Student: The target is a DUF4031 domain-containing protein: MTVYIDPPTWPGHGRMWSHLVSDVSFEELHAFAASIGCPLRAFERDHYDVPEARYADAVRAGAREVGSKEIVRRITEAGLRRPKGRPAPPDVGRSALP
The starting antibody Fv, numbered sequentially along each chain, is: VH: QVQLQESGPGLVKPSETLSLTCTVSGGSVSSSDDTWGWIRQPPGKGLEWIGSILGGEIPLYNPSLKSRVTISVDTSKNQFSLKMNSMTAADTAVYYCARDRVWDDESPESGSGKALDYWGQGTLVTVSS VL: QSALTQPPSVSGAPGQRVAISCTGSSAKIGLEHFVHWYQQLPRTAPKLLIYGGSNRPSGVPDRFSGSQSGTSASLVITGLQPEDEADYFCQSYDRSIIATVFGTGTKVTVL

Folding the sequences together gives this model.
């Protein structure tokens, strides 16, 4: 009930992407993502990357639409924020999202 | 073309641990694209999800069973396994392994990803003294 | 476990239409979540019939259709055939308990 998604405005790999998070637990996040067909490879430390084509599925399944700053605020307040400790090696699409 | 086959004992004594293995062919248990699950069905009754393992790495468990269930992967044998402790007569059921597949990137208009699209044939486990 | 509720049985003559409902146990368990349907022929494993509310996998006849609205989903079989006699289960996700859940099951009898 506490899963959030921001608009698909983040570019990468020739597509636009959203961030899907939970402010309750990673267990909730993984279960919700699996329920809408998100593969585990889309999980990055504290969020799932959801392509624009799947955004409507997430909203229909009950993810609450919020802004990107609110995404970060909510997971930070919940103690679930996992920022990069160091820059990842270059993989342009994936590095651009967190 | 994915095929799944359950294996393990058909008879378990009360209080003992059930150990089942699912052998996968035509796919990889460690693929981050797939989720592998265990489902059971008591004779003449409905289906109950036991748990799944996402991408061969992250298990998710039915909360009603979580305290006594472990799902694990053996990538070298392309298998995933179920252990269930403290078996009772109420655990007598046919046990199925299955694949839960993600969205096909090539057909975004087809809706959400596929559910449990491949199932093993099932194996009956009887709990009896 | 909070299950999705289905009628225990429905029946119809060959060629008729039958419908199977699948209803959530609370307003917080939205059938806005994707509902999937499985057919289980006697003494066999379940087979995926409908996914994502209304999509048919390859090989499923178009006389099977699915829909969802509100807290309810429906599987409709038109042109009922003798081989459609089976148990049918809906499946969805229950956010309140963080679990995959199945419906109680419906036996379809062809008269």

Tutor: All structures and outcomes here are computed, not measured by experiment.

Student: What comes of heavy-chain serine 32 to leucine and tryptophan 103 to tyrosine, with light-chain glutamate 32 to glycine?

Tutor: Ser32 contacts target Leu40 and Arg41, Trp103 meets target Gly37 and Arg54, and Glu32 grazes target Arg60 and Ala61. Predicted binding is much stronger, making this the reference. Leu32 packs against and backbone-bonds to both Leu40 and Arg41, Gly32 backbone-bonds to Arg60, and Tyr103 has no stable contact. A closer fit may explain it, though no substitution is isolated.

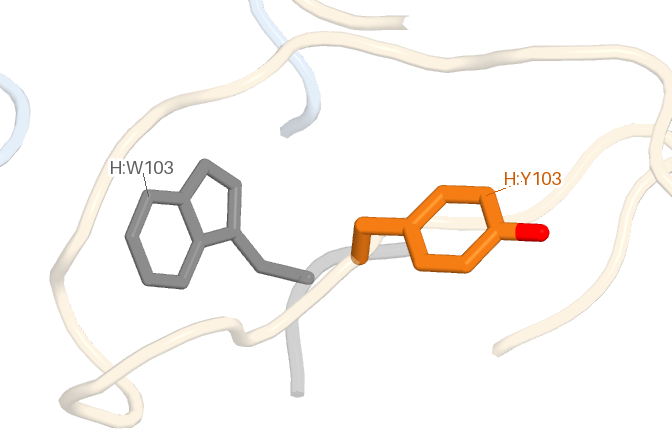
Heavy-chain tryptophan 103 to tyrosine, old side chain gray and new orange, with no target residues (blue in close-ups) near enough to draw. These views use one predicted model apiece and draw its polar contacts as dashes; the text goes by what most predictions agree on, which may be fewer bonds.

Student: And heavy-chain leucine 54 to histidine?

Tutor: Leu54, in CDR-H2, rests against target His30. Predicted affinity falls sharply, and no reliable binding mode emerges. A polar ring probably suits this spot less than an aliphatic side chain.

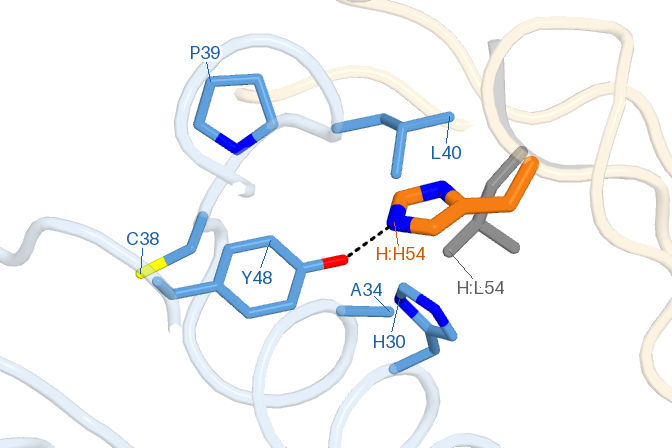
Heavy-chain leucine 54 to histidine, near target His30, Ala34 and Leu40.

Student: What about heavy-chain glycine 55 to glutamine and leucine 60 to isoleucine, with light-chain tyrosine 93 to tryptophan?

Tutor: Gly55 brushes target Leu40, while Leu60 covers target His30 and Ala31, and Tyr93 covers target Ala31, Phe32 and Ser35. The predicted loss is large, with the pose uncertain. Added bulk or altered branching could disturb packing on this helix.

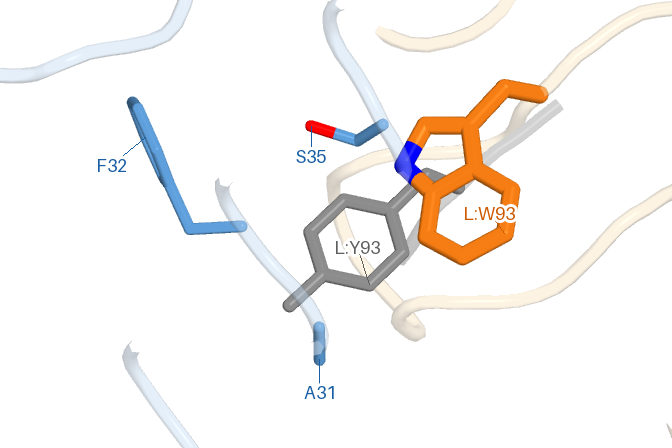
Light-chain tyrosine 93 to tryptophan, beside target Ala31, Phe32 and Ser35.

Student: How do heavy-chain glutamate 57 to alanine and glycine 113 to serine fare with light-chain histidine 33 to serine?

Tutor: Glu57 leans on target Leu40 and His33 on target Ala61; Gly113 skims target Ile36, Gly37 and Arg54. The design is expected to reduce affinity greatly. Ala57 loses its contact, Ser113 only grazes Arg54, and Ser33 just reaches target Ser35. The shortened side chains likely sacrifice packing.

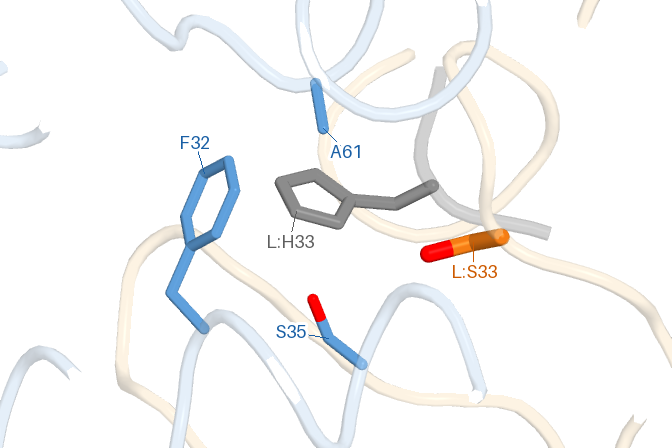
Light-chain histidine 33 to serine, with target Phe32, Ser35 and Ala61.

Student: Suppose the heavy chain takes leucine 54 to aspartate, glycine 55 to isoleucine and leucine 60 to alanine?

Tutor: These CDR-H2 residues face target His30, Leu40 and Ala31. Predicted binding is far weaker, without a dependable pose. Added charge, crowding or lost hydrophobic surface could each contribute.

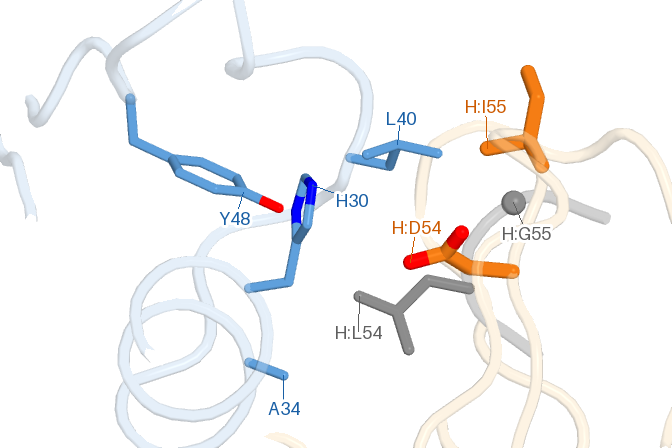
Heavy-chain leucine 54 to aspartate and glycine 55 to isoleucine, overlaid near target His30, Ala34 and Leu40.

Student: And heavy-chain leucine 54 to arginine alone?

Tutor: Replacing this partner of target His30 is predicted to be strongly deleterious. The complex cannot be placed confidently. As with histidine and aspartate, a polar group seems unwelcome here.

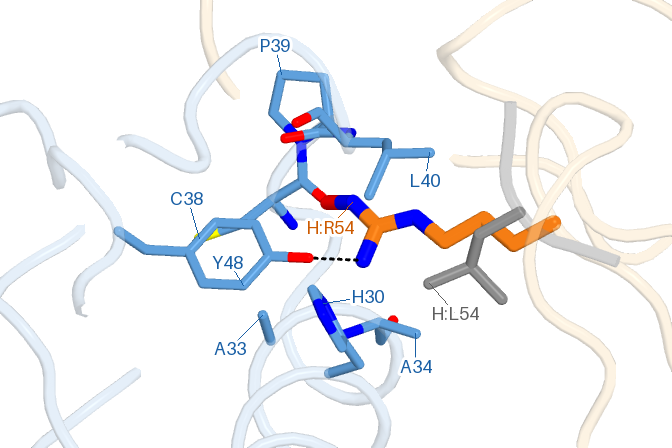
Heavy-chain leucine 54 to arginine, among target His30, Ala34, Leu40 and Tyr48.

Student: What of heavy-chain aspartate 33 to phenylalanine and isoleucine 58 to asparagine, with light-chain glycine 32 to asparagine?

Tutor: Asp33 forms a salt bridge with target Arg41, Ile58 touches target His30 and Leu40, and Gly32 backbone-bonds to target Arg60. Predicted affinity falls steeply, leaving no trustworthy pose. Losing the charge pair or the nonpolar packing may be responsible, as may losing glycine's flexibility.

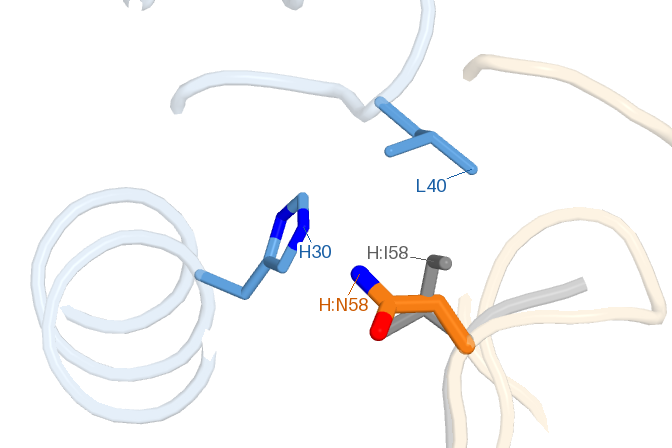
Heavy-chain isoleucine 58 to asparagine, overlaid beside target His30 and Leu40.

Student: What does heavy-chain valine 102 to serine do?

Tutor: Val102, in CDR-H3, sits against target Gly37. There is a clear predicted gain, and this becomes the reference. Ser102 touches target Pro39, Tyr103 now packs on Gly37 and bonds to its backbone, and heavy-chain Glu57 reaches target Arg94. The smaller residue probably lets its neighbor settle onto the target loop.

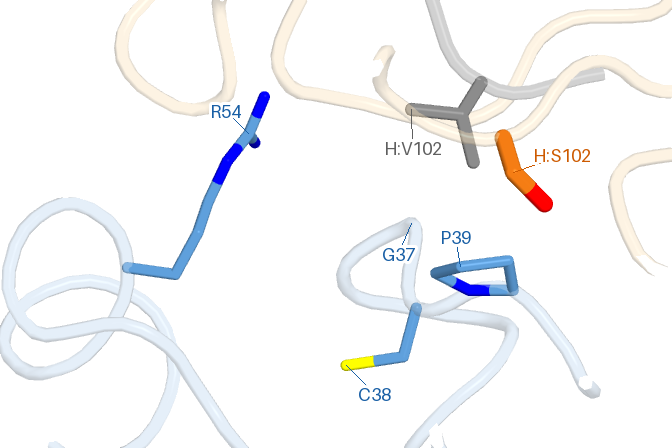
Heavy-chain valine 102 to serine, with target Gly37, Cys38 and Pro39.

Student: And light-chain tyrosine 93 to lysine?

Tutor: This CDR-L3 ring lies across target Ala31, Phe32 and Ser35. Predicted binding is much weaker, and the pose is unresolved. A flexible, charged chain presumably cannot replace the ring on this largely nonpolar patch.

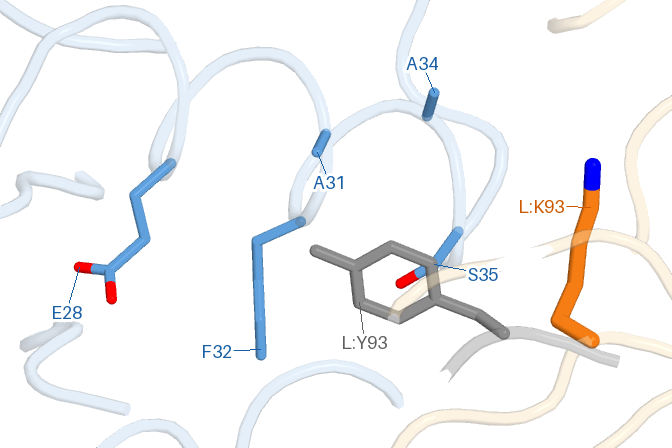
Light-chain tyrosine 93 to lysine, near target Ala31, Phe32 and Ser35.

Student: How about heavy-chain leucine 32 to glutamate, serine 102 to tyrosine and tyrosine 103 to serine?

Tutor: Leu32 meets target Leu40 and Arg41, Ser102 meets target Pro39, and Tyr103 spans target Gly37, Cys38, Pro39, Pro51 and Arg54. A large predicted loss follows. Glu32 keeps the contacts and Tyr102 reaches Gly37 and Pro39, but Ser103 holds nothing steadily. Moving the ring one position apparently fails to replace its broad packing.

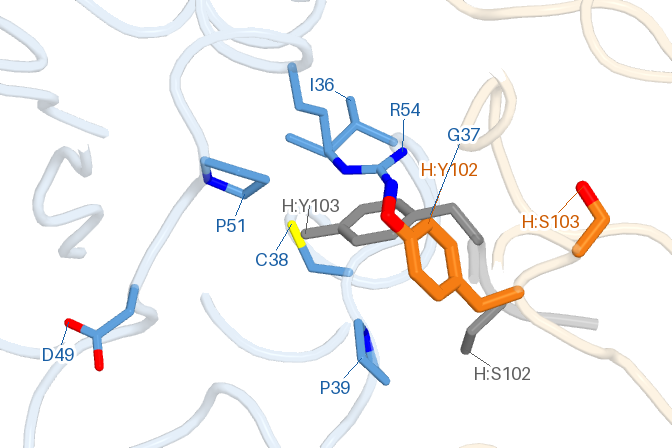
Heavy-chain tyrosine 103 to serine and serine 102 to tyrosine, around target Gly37, Pro39, Pro51 and Arg54.

Student: What if heavy-chain serine 102 to valine and tyrosine 103 to tryptophan accompany light-chain leucine 31 to isoleucine?

Tutor: Ser102 and Tyr103 cover the target's Gly37 to Pro39 loop, and Leu31 grazes target Arg60. This is expected to reduce affinity substantially. Trp103 retains much of the packing but lacks the Gly37 backbone bond, while Val102 and Ile31 make only glancing contact. The bulkier heavy-chain pair may seat less well.

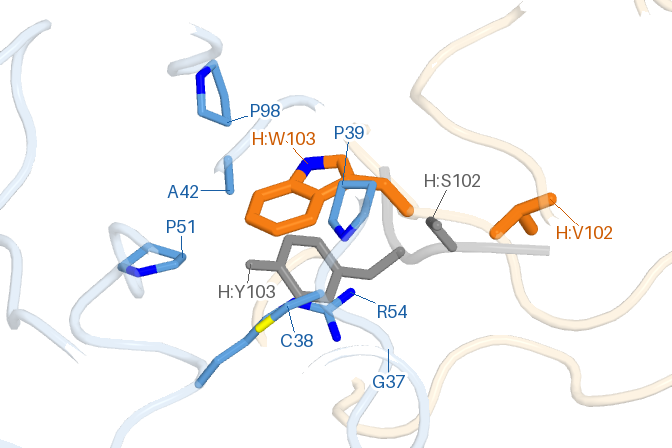
Heavy-chain tyrosine 103 to tryptophan and serine 102 to valine, near target Gly37, Pro39, Pro51 and Arg54.

Student: And heavy-chain leucine 54 to lysine and serine 102 to histidine, with light-chain isoleucine 98 to serine?

Tutor: The originals touch target His30, Pro39 and Glu28, respectively. Predicted affinity falls a long way, with no credible pose. Lys54 fits the pattern of polar replacements there, though the other substitutions may share the blame.

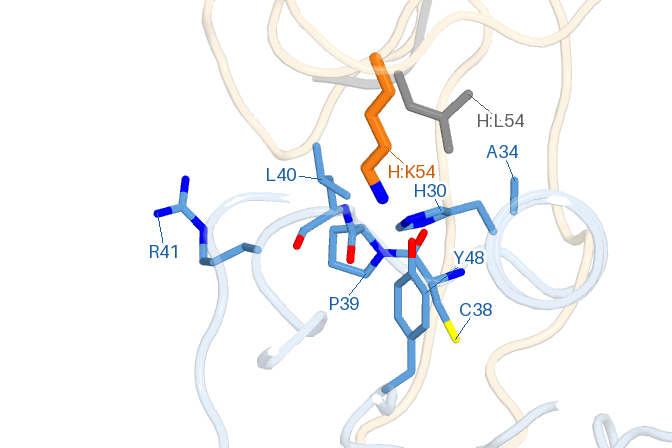
Heavy-chain leucine 54 to lysine, overlaid among target His30, Ala34 and Leu40.

Student: What happens with heavy-chain glycine 111 to proline and alanine 115 to glycine, plus light-chain leucine 31 to glycine?

Tutor: Gly111 skims target Arg54, Ala115 has no lasting contact, and Leu31 brushes target Arg60. The design is expected to enhance affinity and becomes the reference. The new residues touch little, but heavy-chain Ser110 and Ser112 now hydrogen-bond to Arg54, and Ser112 also to target Asp57. Some contacts with target Arg15 and Arg94 go. A reshaped CDR-H3 may position the serines, though no single substitution can be credited.

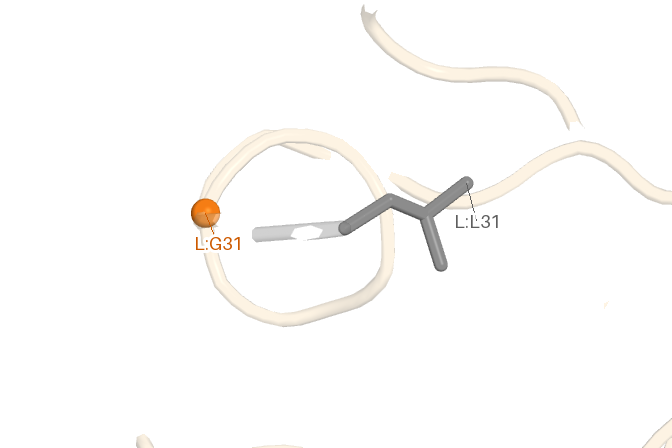
Light-chain leucine 31 to glycine, with no target residue close enough to draw.

Student: What about heavy-chain glutamate 106 to aspartate and glutamate 109 to aspartate, with light-chain arginine 95 to serine?

Tutor: Glu106 grazes target Arg15, Glu109 has no firm partner, and Arg95 skims target Ala61. Predicted binding is weaker. None of the replacements makes steady contact, and heavy-chain Ser112 loses its bond to target Asp57, perhaps because the aspartates alter the loop's shape.

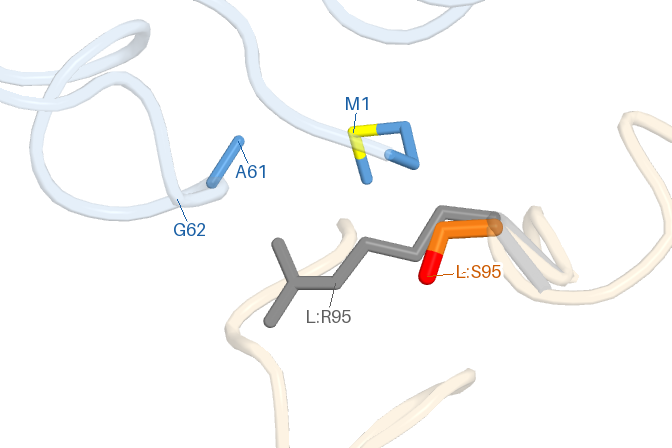
Light-chain arginine 95 to serine, beside target Met1, Ala61 and Gly62.

Student: And light-chain glycine 32 to aspartate, phenylalanine 34 to methionine and arginine 95 to threonine?

Tutor: Gly32 and Arg95 lie lightly against target Ala61, Gly32 also brushing target Arg60, while Phe34 packs on target Ile36, Asp57 and Arg60. These are predicted to be highly deleterious. Asp32 and Thr95 gain hydrogen bonds, but Met34 keeps only Ile36, the pose shifts, and heavy-chain Tyr103 leaves target Gly37 and Cys38. The new bonds seemingly cannot offset the lost aromatic packing.

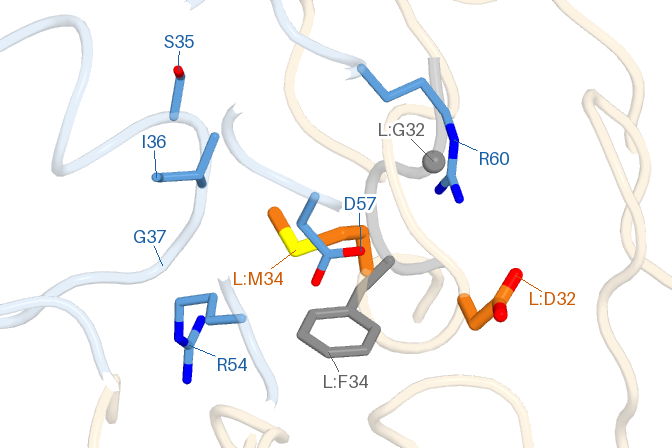
Light-chain phenylalanine 34 to methionine and glycine 32 to aspartate, near target Ile36, Asp57 and Arg60.

Student: How does heavy-chain lysine 114 to arginine fare with light-chain glycine 53 to asparagine and arginine 95 to serine?

Tutor: Only Arg95 has a contact, a faint one with target Ala61. The design is predicted to be about neutral, so the reference stays. Arg114 grazes target Gly37, Asn53 grazes target Arg60, and Ser95 makes no steady contact. These positions appear peripheral, which suggests the aspartates caused the earlier predicted loss involving Ser95.

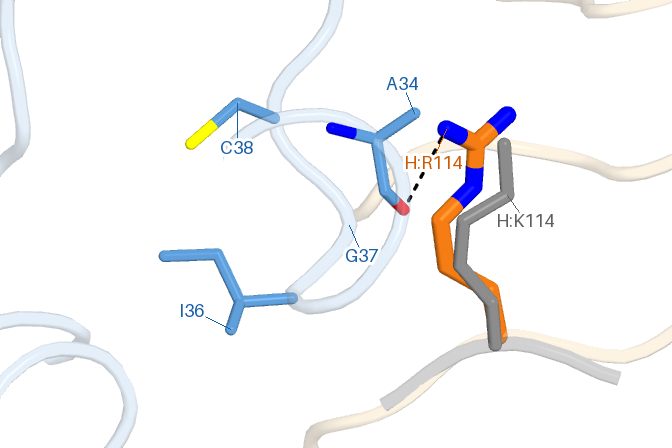
Heavy-chain lysine 114 to arginine, near target Ile36 and Gly37.

Student: Which design is best overall?

Tutor: It carries heavy-chain Leu32, Ser102, Tyr103, Pro111 and Gly115 with light-chain Gly31 and Gly32. Its modelled interface is confident, and predicted binding is much stronger than at the start: VH: QVQLQESGPGLVKPSETLSLTCTVSGGSVSSLDDTWGWIRQPPGKGLEWIGSILGGEIPLYNPSLKSRVTISVDTSKNQFSLKMNSMTAADTAVYYCARDRSYDDESPESPSGKGLDYWGQGTLVTVSS VL: QSALTQPPSVSGAPGQRVAISCTGSSAKIGGGHFVHWYQQLPRTAPKLLIYGGSNRPSGVPDRFSGSQSGTSASLVITGLQPEDEADYFCQSYDRSIIATVFGTGTKVTVL

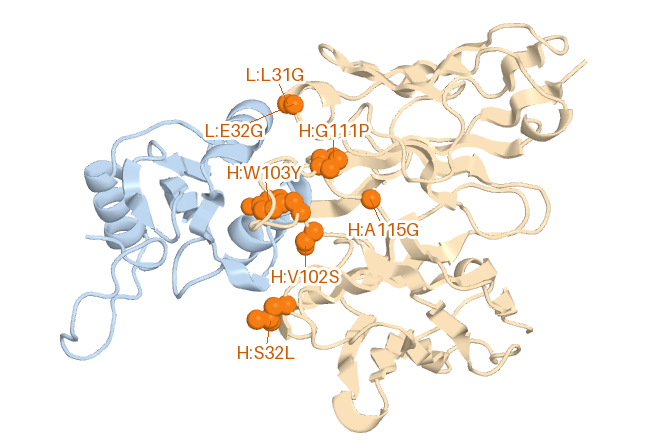
The final complex, target pale blue and binder pale orange, with side chains changed from the start as orange spheres.

Student: So what does this target want?

Tutor: The predictions favor nonpolar cover for the target's His30 helix and Leu40, from heavy-chain Leu32, Leu54, Ile58 and Leu60. They favor aromatic rings at light-chain 93, over target Ala31, Phe32 and Ser35, and light-chain 34, over target Ile36 and Arg60. The target's Gly37 to Pro39 loop suits heavy-chain Tyr103 beside a small Ser102. Heavy-chain Asp33 and Lys66 pair with target Arg41 and Glu27, while heavy-chain Ser110 and Ser112 supply hydrogen bonds around target Arg54 and Asp57.

The best-supported things to avoid are polar or charged residues at heavy-chain 54 and lysine at light-chain 93. Less certainly, because those substitutions come in groups, the predictions disfavor bulk at heavy-chain 55 or 102 and removing the ring at heavy-chain 103 or light-chain 34.